# Designing a helical minibinder against ribosomal protein uL22

A phenylalanine on one helix of the bacterial large ribosomal subunit protein uL22 offers a broad aromatic face to a binding partner. Nearby lie several acidic side chains and a loop carrying a tyrosine. This patch is our target site.

Target sequence: MEAKAVAKHVRISARKARLVANEVRGYGYQEAMDILKFTNKKASDMIIDLLNSAVSNAIQVNENVNPQDLFISKIYVDDGPIMKRYRPRARGRASRIRKRLSHITLVLSDKAKETEGK

Starting binder, 74 residues in three helices: SRLKRELKEAMEELKRAAEKYKARSKDEKKIKELERIYNRFQRRVERLTKEGTEAEMELALRQIRRFTRLVKRQ

The predicted pose of the binder on its target:
């Protein structure tokens, strides 16, 4: 079985999100949760939320699924739109700050694919 | 059994990396999480040594080594 969750328009650059995503790809659910809490970066909290969403989706498909039998079979980050923001400046000028957004996709699969590594 | 020796060596390397991290870090929350992860790997290795398959031991070995590299980078 597979269960998918997507977080769109996440307020983090794709580069920063990929650093964390790459650290947990291929791990089992519990190991990934522990590693994300250890890393404790902005993207870590976002991916924890996404992982919980994917678990909820898995339970909706089969309410007897045990999350401890799931692993991250896929996780990837796409570039999202650039969010433009103005910041007040002296002398009445506003400067523009460009904030990149990202889309993060995570797929959980059962442990039959636990040997899938990098 | 070569895999069992490699698992023992990998856990020793992780222990050393964790001790170095604790010596340089004041982040108690991350230290607690590191200890939880170490203990989970240690229990897994103990179980695998008794009744694990070669595939399970190879996966654990790769994951322990991978996590050790993460700890060294912190």
């Amino acid at each position: 079985m597979e269960a998918k969750a997507v977080a769109k328009h996440v307020r983090i650059s794709a580069r920063k999100a990929r650093l964390v995503a790459n650290e947990v790809r291929g791990y089992g659910y519990q190991e990934a949760m522990d590693i994300l809490k250890f890393t404790n970066k902005k993207a870590s909290d976002m991916i924890i939320d996404l992982l919980n969403s994917a678990v909820s989706n898995a339970i909706q498909v089969n309410e007897n699924v045990n999350p401890q039998d799931l692993f991250i079979s896929k996780i990837y980050v796409d570039d999202g739109p650039i969010m433009k923001r103005y910041r007040p400046r002296a002398r009445g000028r506003a400067s523009r700050i460009r904030k990149r957004l990202s889309h993060i996709t995570l797929v959980l699969s059962d442990k039959a694919k636990e040997t899938e590594g990098k | 059994s070569r895999l069992k020796r490699e698992l023992k060596e990998a856990m020793e390397e992780l222990k050393r990396a964790a001790e170095k991290y604790k010596a340089r870090s004041k982040d108690e929350k991350k230290i607690k999480e590191l200890e939880r992860i170490y203990n989970r790997f240690q229990r897994r290795v103990e179980r695998l040594t008794k009744e694990g398959t070669e595939a399970e031991m190879e996966l654990a070995l790769r994951q322990i080594r991978r996590f050790t590299r993460l700890v060294k980078r912190q």

In the starting model, side chains from all three binder helices gather around target Phe38. Helix 2 also faces target Glu31 and Asp34, while helix 3 runs past target Glu23 and Tyr27. All structures and binding effects here are computed, not measured.

Each step makes one or more changes to the best binder so far, which we call the incumbent.

## Step 1: R40L, F67V, L70K

With these three changes, the binder ends up binding far worse in the prediction. In the incumbent, Arg40 forms a salt bridge with target Asp34, while binder Phe67 and Leu70 lie against target Phe38. The variant cannot be placed reliably on the target, so we have no new contacts to compare and cannot single out a cause.

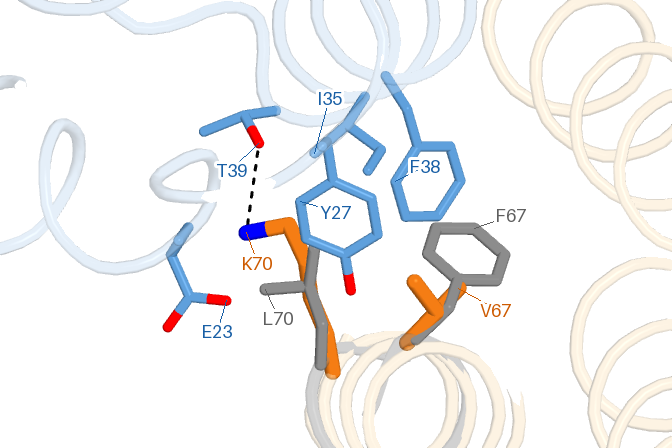
L70K and F67V, with old side chains in gray, new ones in orange, and target residues including Glu23, Ile35 and Phe38 in blue. The close-ups each come from a single predicted structure, whose polar contacts are dashed; some don't hold up in repeat predictions, and the text doesn't count them.

## Step 2: Y21F

For the Y21F variant, the predicted affinity improves. This helix 1 residue touches target Phe38 with or without its hydroxyl, so the contacts do not explain the gain. A less polar ring may simply suit the hydrophobic cluster. Y21F is carried forward.

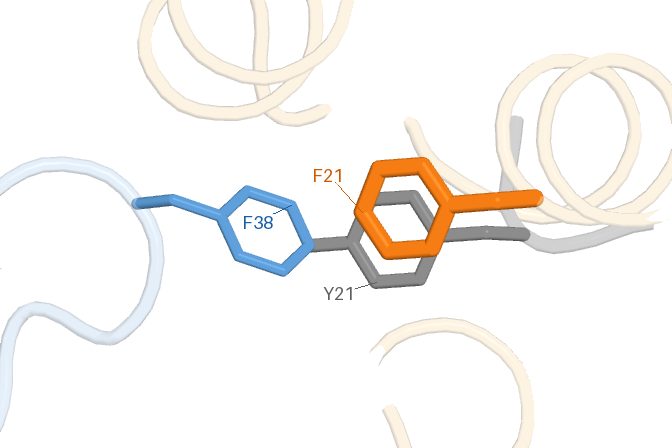
Y21F beside target Phe38.

## Step 3: R40K, F67I, L70K

With R40K, F67I and L70K, the binder is expected to bind less avidly. Its Lys40 forms salt bridges with target Glu31 and Asp34, and its Lys70 pairs with target Glu23 and hydrogen bonds to Thr39. Binder Ile67 keeps the old partners, but binder Phe21 and Glu33 lose touch with target Phe38. The added polar contacts apparently do not repay the lost packing.

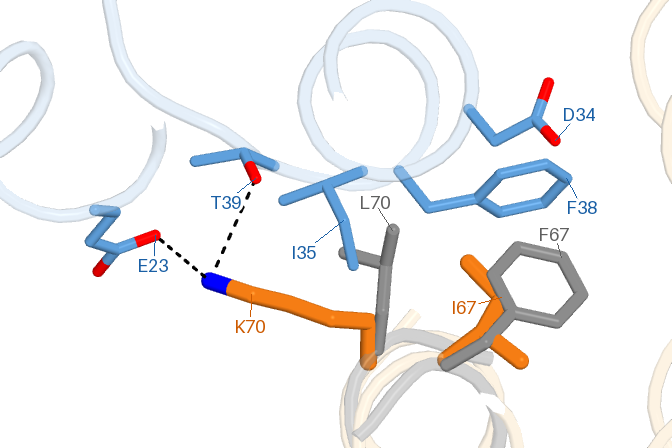
L70K and F67I near target Glu23, Ile35, Phe38 and Thr39, with the old binder laid onto the new pose.

## Step 4: L70I

As for L70I, the modelled binder ends up binding worse. Both isomers contact target Glu23 and Phe38 from helix 3, although binder Leu59 loses its contact with target Glu114. Isoleucine branches closer to the backbone and may sit less comfortably here, but the local contacts do not settle the matter.

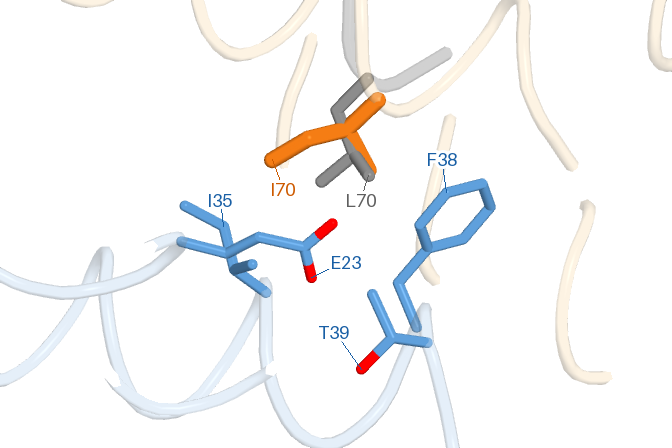
L70I among target Glu23, Ile35, Phe38 and Thr39.

## Step 5: L34E, L59I, R66E

For this variant, the computed affinity declines sharply. Binder Arg66 donates hydrogen bonds to the target backbone at Asn22, Glu23 and Arg25. Glutamate cannot do so, and it only grazes the target. Binder Glu34 also puts a charge against target Phe38, and binder Ile59 finds no steady partner. Any of these could contribute.

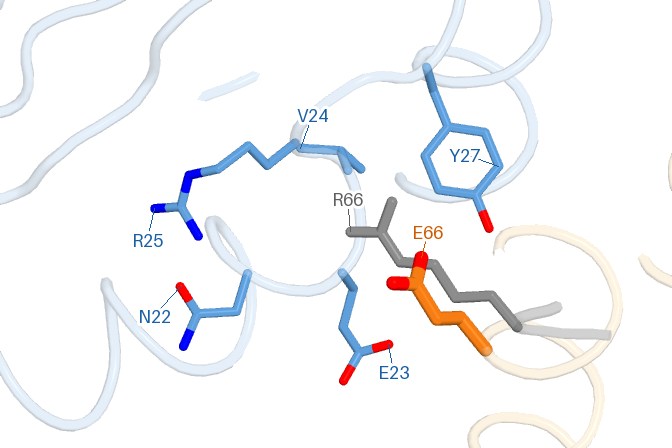
R66E beside target Asn22, Glu23, Arg25 and Tyr27.

## Step 6: K30R, Q63H, R66K

With these changes, the binder is predicted to hold the target more avidly. Its Arg30 stays against target Phe38 and adds a hydrogen bond to that residue's backbone. Binder His63 keeps the glutamine's bonds to target Gly26 and Tyr27, and binder Lys66 still bonds to the backbone of target Asn22 and Arg25, though no longer Glu23. The new bond is a plausible source of the gain, but no variant isolates it. All three changes join the incumbent.

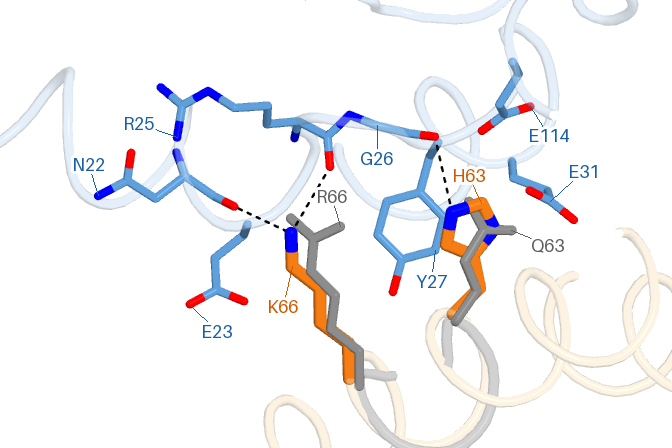
R66K and Q63H near target Asn22, Glu23, Arg25, Gly26 and Tyr27.

## Step 7: L34I, R36N, R40T

As for this helix 2 trio, the binder ends up with much weaker predicted binding. Its Arg36 and Arg40 both form salt bridges with target Asp34, whereas the shorter, neutral replacements scarcely reach the surface. Binder Ile34 still meets target Phe38. Removing two positive charges opposite an acidic patch is a likely cost.

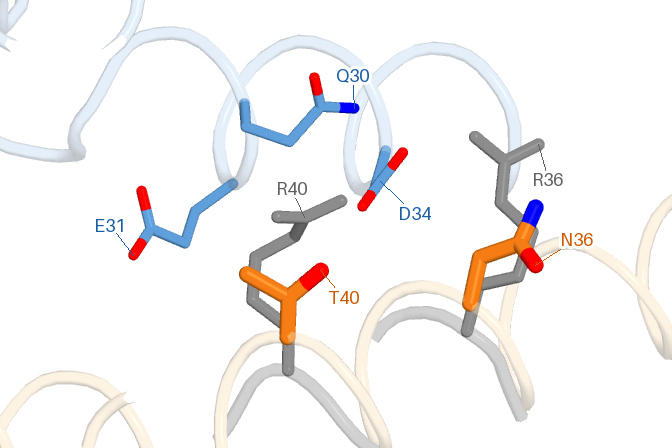
R40T and R36N opposite target Gln30, Glu31 and Asp34.

## Step 8: E33A, F41L, L59V

For this variant, the modelled affinity improves. Binder Glu33 sits close to target Asp34, a like charge. Alanine removes that presumed repulsion while still touching target Lys37 and Phe38. Binder Leu41 remains marginal to the interface, and binder Val59 keeps the contact with target Glu114. We cannot divide the credit, and all three changes are kept.

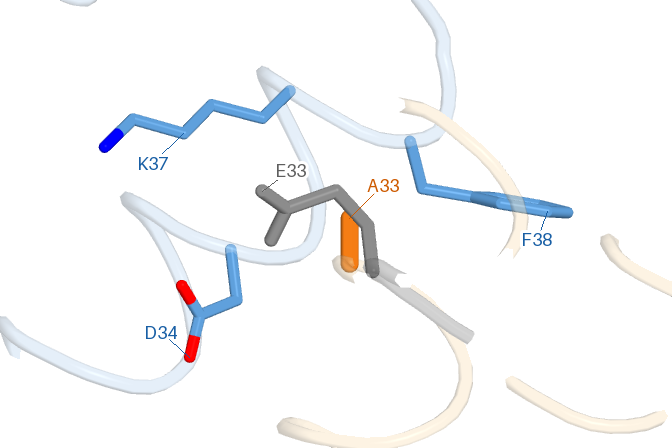
E33A beside target Asp34, Lys37 and Phe38.

## Step 9: K66D, L70N, V71L

With these helix 3 changes, the binder is expected to bind far less avidly. Its Asp66 loses the lysine's hydrogen bonds to the target backbone, and its Asn70 gives up target Phe38, which binder Leu71 still touches. As in step 5, an acid at position 66 seems a poor match for backbone carbonyls, though again other changes accompany it.

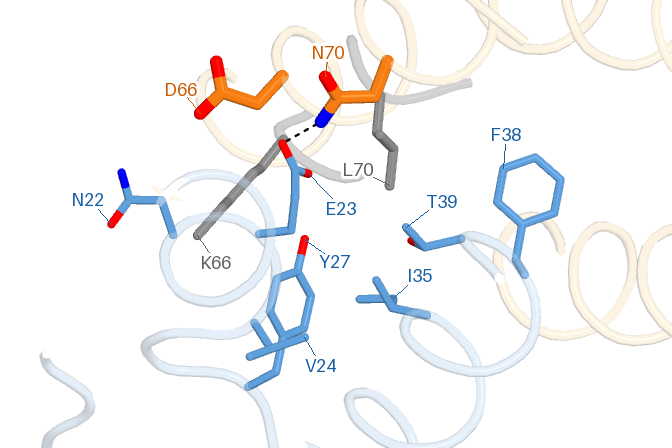
K66D and L70N near target Asn22, Glu23, Tyr27 and Phe38.

## Step 10: R40Q, K66R, L70M

Here the binder ends up binding far worse in the calculation. Its Gln40 offers target Asp34 a hydrogen bond in place of a salt bridge. Binder Arg66 bonds to the backbone of target Arg25 but not Asn22, and binder Met70 leaves target Phe38 for Tyr27 and Ile35. Several modest losses may be adding up.

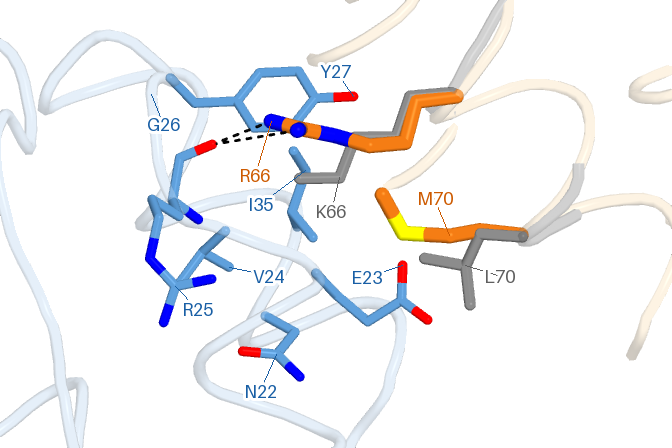
K66R and L70M near target Asn22, Glu23, Arg25, Tyr27 and Ile35.

## Step 11: R40H

For the R40H variant, the predicted affinity holds about steady. Histidine keeps the contact with target Gln30 but loses Glu31 and the salt bridge to Asp34. That bridge therefore looks dispensable, perhaps because binder Arg36 also pairs with target Asp34. With no clear gain, the incumbent keeps Arg40.

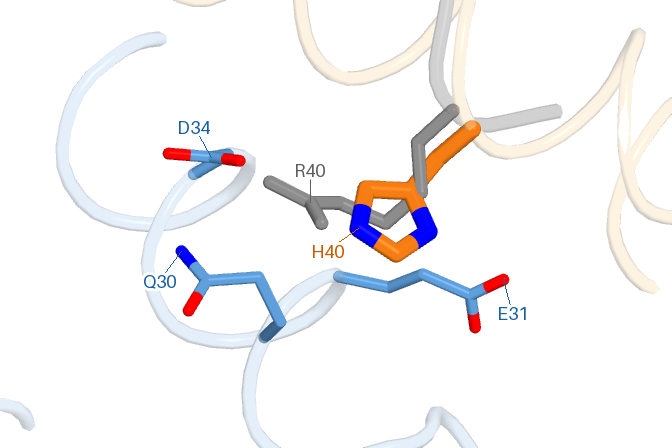
R40H opposite target Gln30, Glu31 and Asp34.

## Step 12: A33V

With A33V, the modelled binder holds the target less avidly. Valine still touches target Lys37 and Phe38, but the binder shifts: its Arg36 loses the salt bridge to target Asp34, and its Ile37 leaves target Ile35. Two extra methyl groups near the backbone may be enough to unseat helix 2.

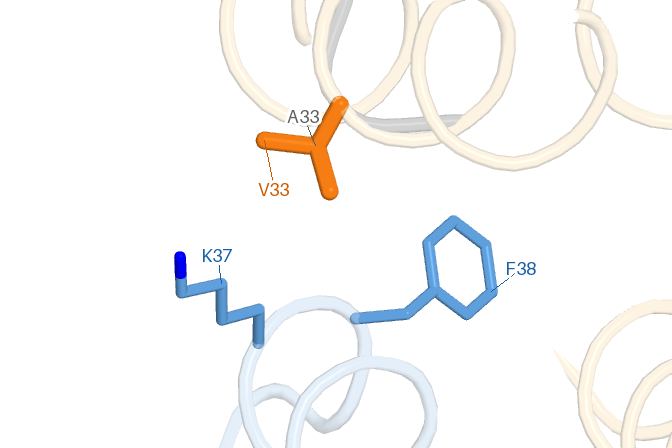
A33V beside target Lys37 and Phe38, with the old binder laid onto the new pose.

## Step 13: R40Q, L41N, L70D

As for these changes, the binder ends up with far poorer predicted binding. No trustworthy arrangement of the complex emerges, so we can reason only from the incumbent. Its Leu70 touches target Glu23 and Phe38, where aspartate would face a like charge and a nonpolar ring. The two helix 2 changes may add to the damage.

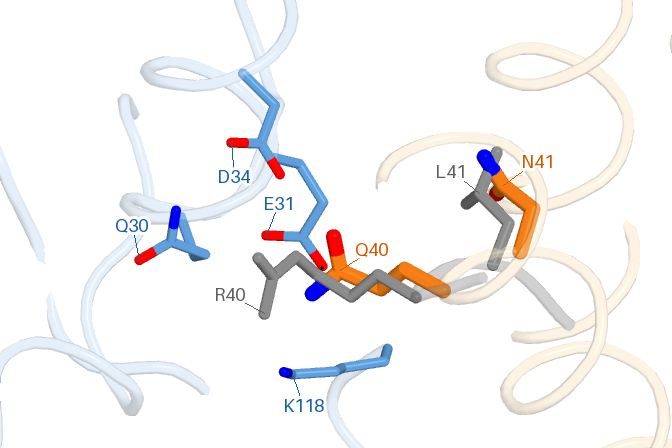
R40Q and L41N with target Gln30, Glu31, Asp34 and Lys118.

## Step 14: L34T, A55R, F67M

For this variant, the computed affinity falls steeply. Binder Thr34 only brushes target Phe38, and binder Arg55 loses the alanine's contact with target Thr115. Binder Met67 still meets target Ile35 and Phe38, but the pose moves and its backbone hydrogen bond to target Tyr27 is gone. Thinner packing around the target phenylalanine is one reasonable explanation.

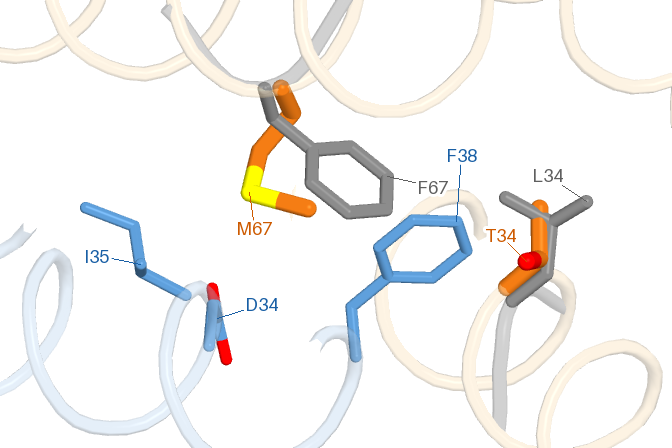
F67M and L34T near target Asp34, Ile35 and Phe38, with the old binder laid onto the new pose.

## Step 15: A55V, K66R, L70W

With these changes, the binder is predicted to bind much less avidly. Its Trp70 reaches target Glu23, Ile35 and Phe38, but the binder settles differently. Its Arg66 forms a salt bridge with target Glu31 in place of the lysine's backbone bonds, and its Ala33 leaves target Lys37 and Phe38. Since arginine makes those backbone bonds in the starting design, the bulky tryptophan is a suspect, though an unproven one.

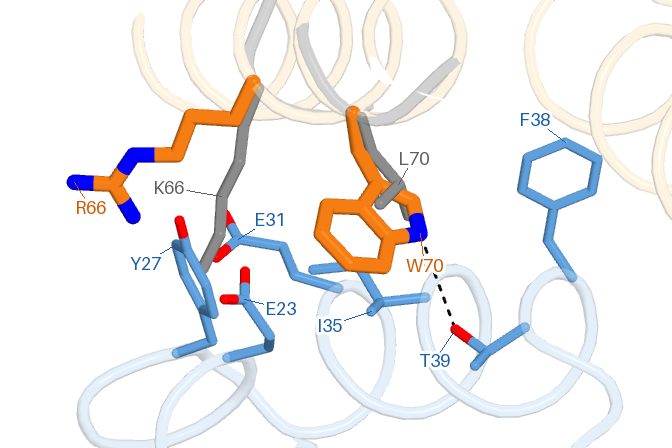
K66R and L70W near target Glu23, Tyr27, Glu31 and Phe38, with the old binder laid onto the new pose.

## Step 16: L70F

As for L70F, the modelled binder ends up binding about as well as before. Phenylalanine keeps the contacts with target Glu23 and Phe38 and adds Thr39. A larger ring is tolerated where isoleucine is costly, which suggests that shape matters at this position. The incumbent retains Leu70.

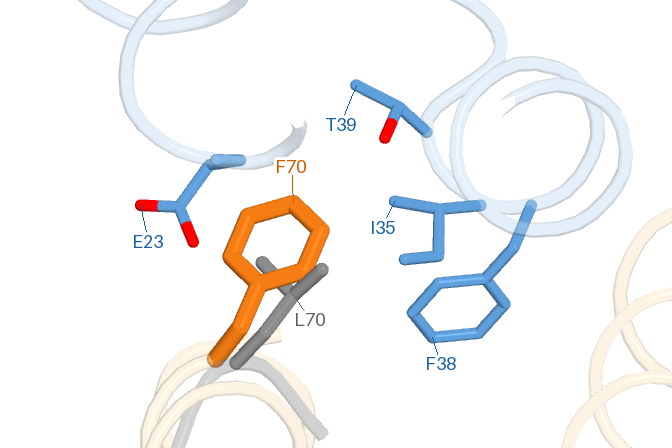
L70F among target Glu23, Ile35, Phe38 and Thr39.

## Step 17: R40W

For the R40W variant, the predicted affinity declines greatly. Tryptophan lies against target Tyr27 and Glu31, abandoning Gln30 and Asp34, while binder helix 3 loses contacts with target Gly26, Glu114 and Thr115. Histidine gives up the same salt bridge at little cost, so the likelier cause is a large ring disturbing the neighbouring interface.

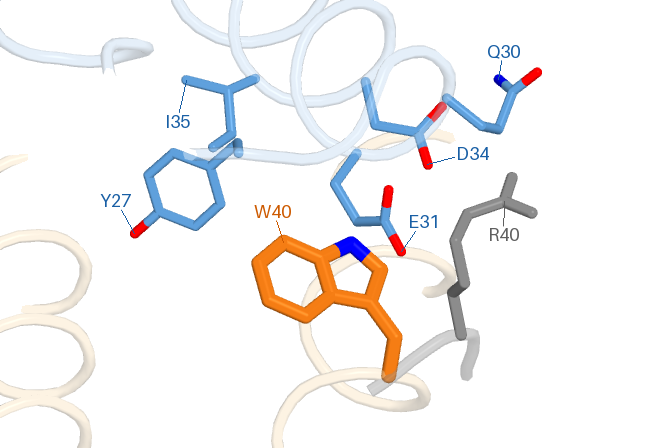
R40W near target Tyr27, Gln30, Glu31 and Asp34.

## Step 18: A33H

With A33H, the binder is expected to bind far less avidly. Histidine loses target Phe38 and hardly reaches Lys37. As with valine, the binder moves and the bridge from its Arg36 to target Asp34 breaks. The original flexible glutamate packs at this spot, so the difficulty may be branched or rigid bulk more than length.

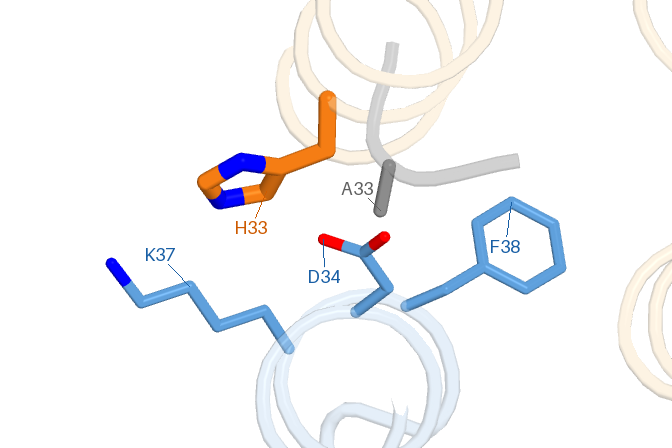
A33H beside target Asp34, Lys37 and Phe38.

## Step 19: R30M, R40Y, V59L

As for these changes, the binder ends up binding far worse in the model. Its Met30 cannot make the arginine's hydrogen bond to the backbone of target Phe38, and its Leu59 has no stable contact. Binder Tyr40 leans on target Tyr27 and Glu31, much as tryptophan does. The pose shifts and binder Ala33 and Leu34 come off target Phe38, so the loss probably has several sources.

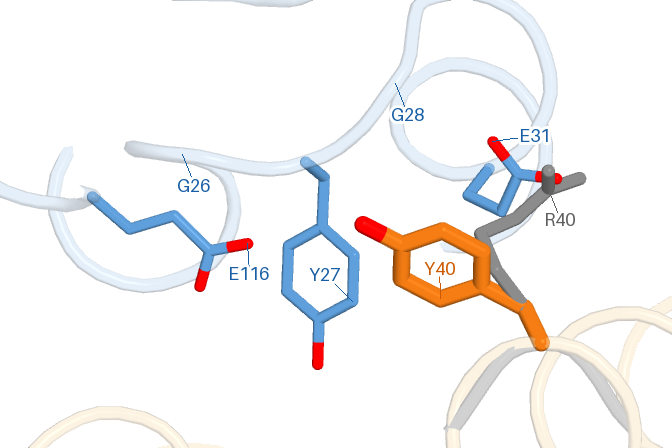
R40Y near target Gly26, Tyr27 and Glu31, with the old binder laid onto the new pose.

## The resulting design

The best design is the incumbent from step 8, which is predicted to bind far better than the start. It carries Y21F, K30R, E33A, F41L, L59V, Q63H and R66K.

Final sequence: SRLKRELKEAMEELKRAAEKFKARSKDEKRIKALERIYNRLQRRVERLTKEGTEAEMEVALRHIRKFTRLVKRQ

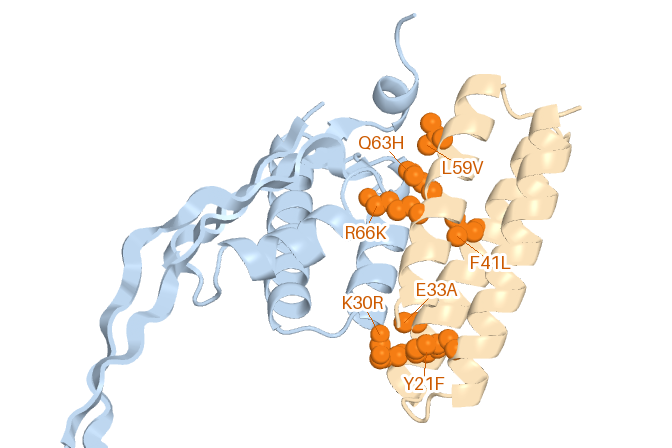
The whole final complex, with the target in pale blue, the binder in pale orange, and side chains that differ from the start as orange spheres.

## What this target wants from a binder

The predictions favor a largely nonpolar collar around target Phe38, built from binder Phe21, Ala33, Leu34, Phe67, Leu70 and Val71, with binder Arg30 bonding to the target backbone at its edge. Position 21 prefers phenylalanine to tyrosine. Position 33 does best with alanine, and position 70 accepts leucine or phenylalanine.

Along the target's Asn22 to Tyr27 stretch, they favor hydrogen bonds to the backbone, supplied by binder His63 and a long, positive donor such as Lys66. Opposite target Glu31 and Asp34, the best design presents arginines at 36, 40 and 44, although histidine serves about equally at 40.

The predictions argue against valine or histidine at binder position 33, isoleucine at 70 and tryptophan at 40. Less directly, because the evidence comes from combined changes, they also disfavor acids at 66, polar residues in the collar, replacing Phe67, and removing the charges at 36 and 40 together. A new contact should be judged by its effect on the whole interface, since several variants gain one while losing packing on target Phe38, and are predicted to bind worse.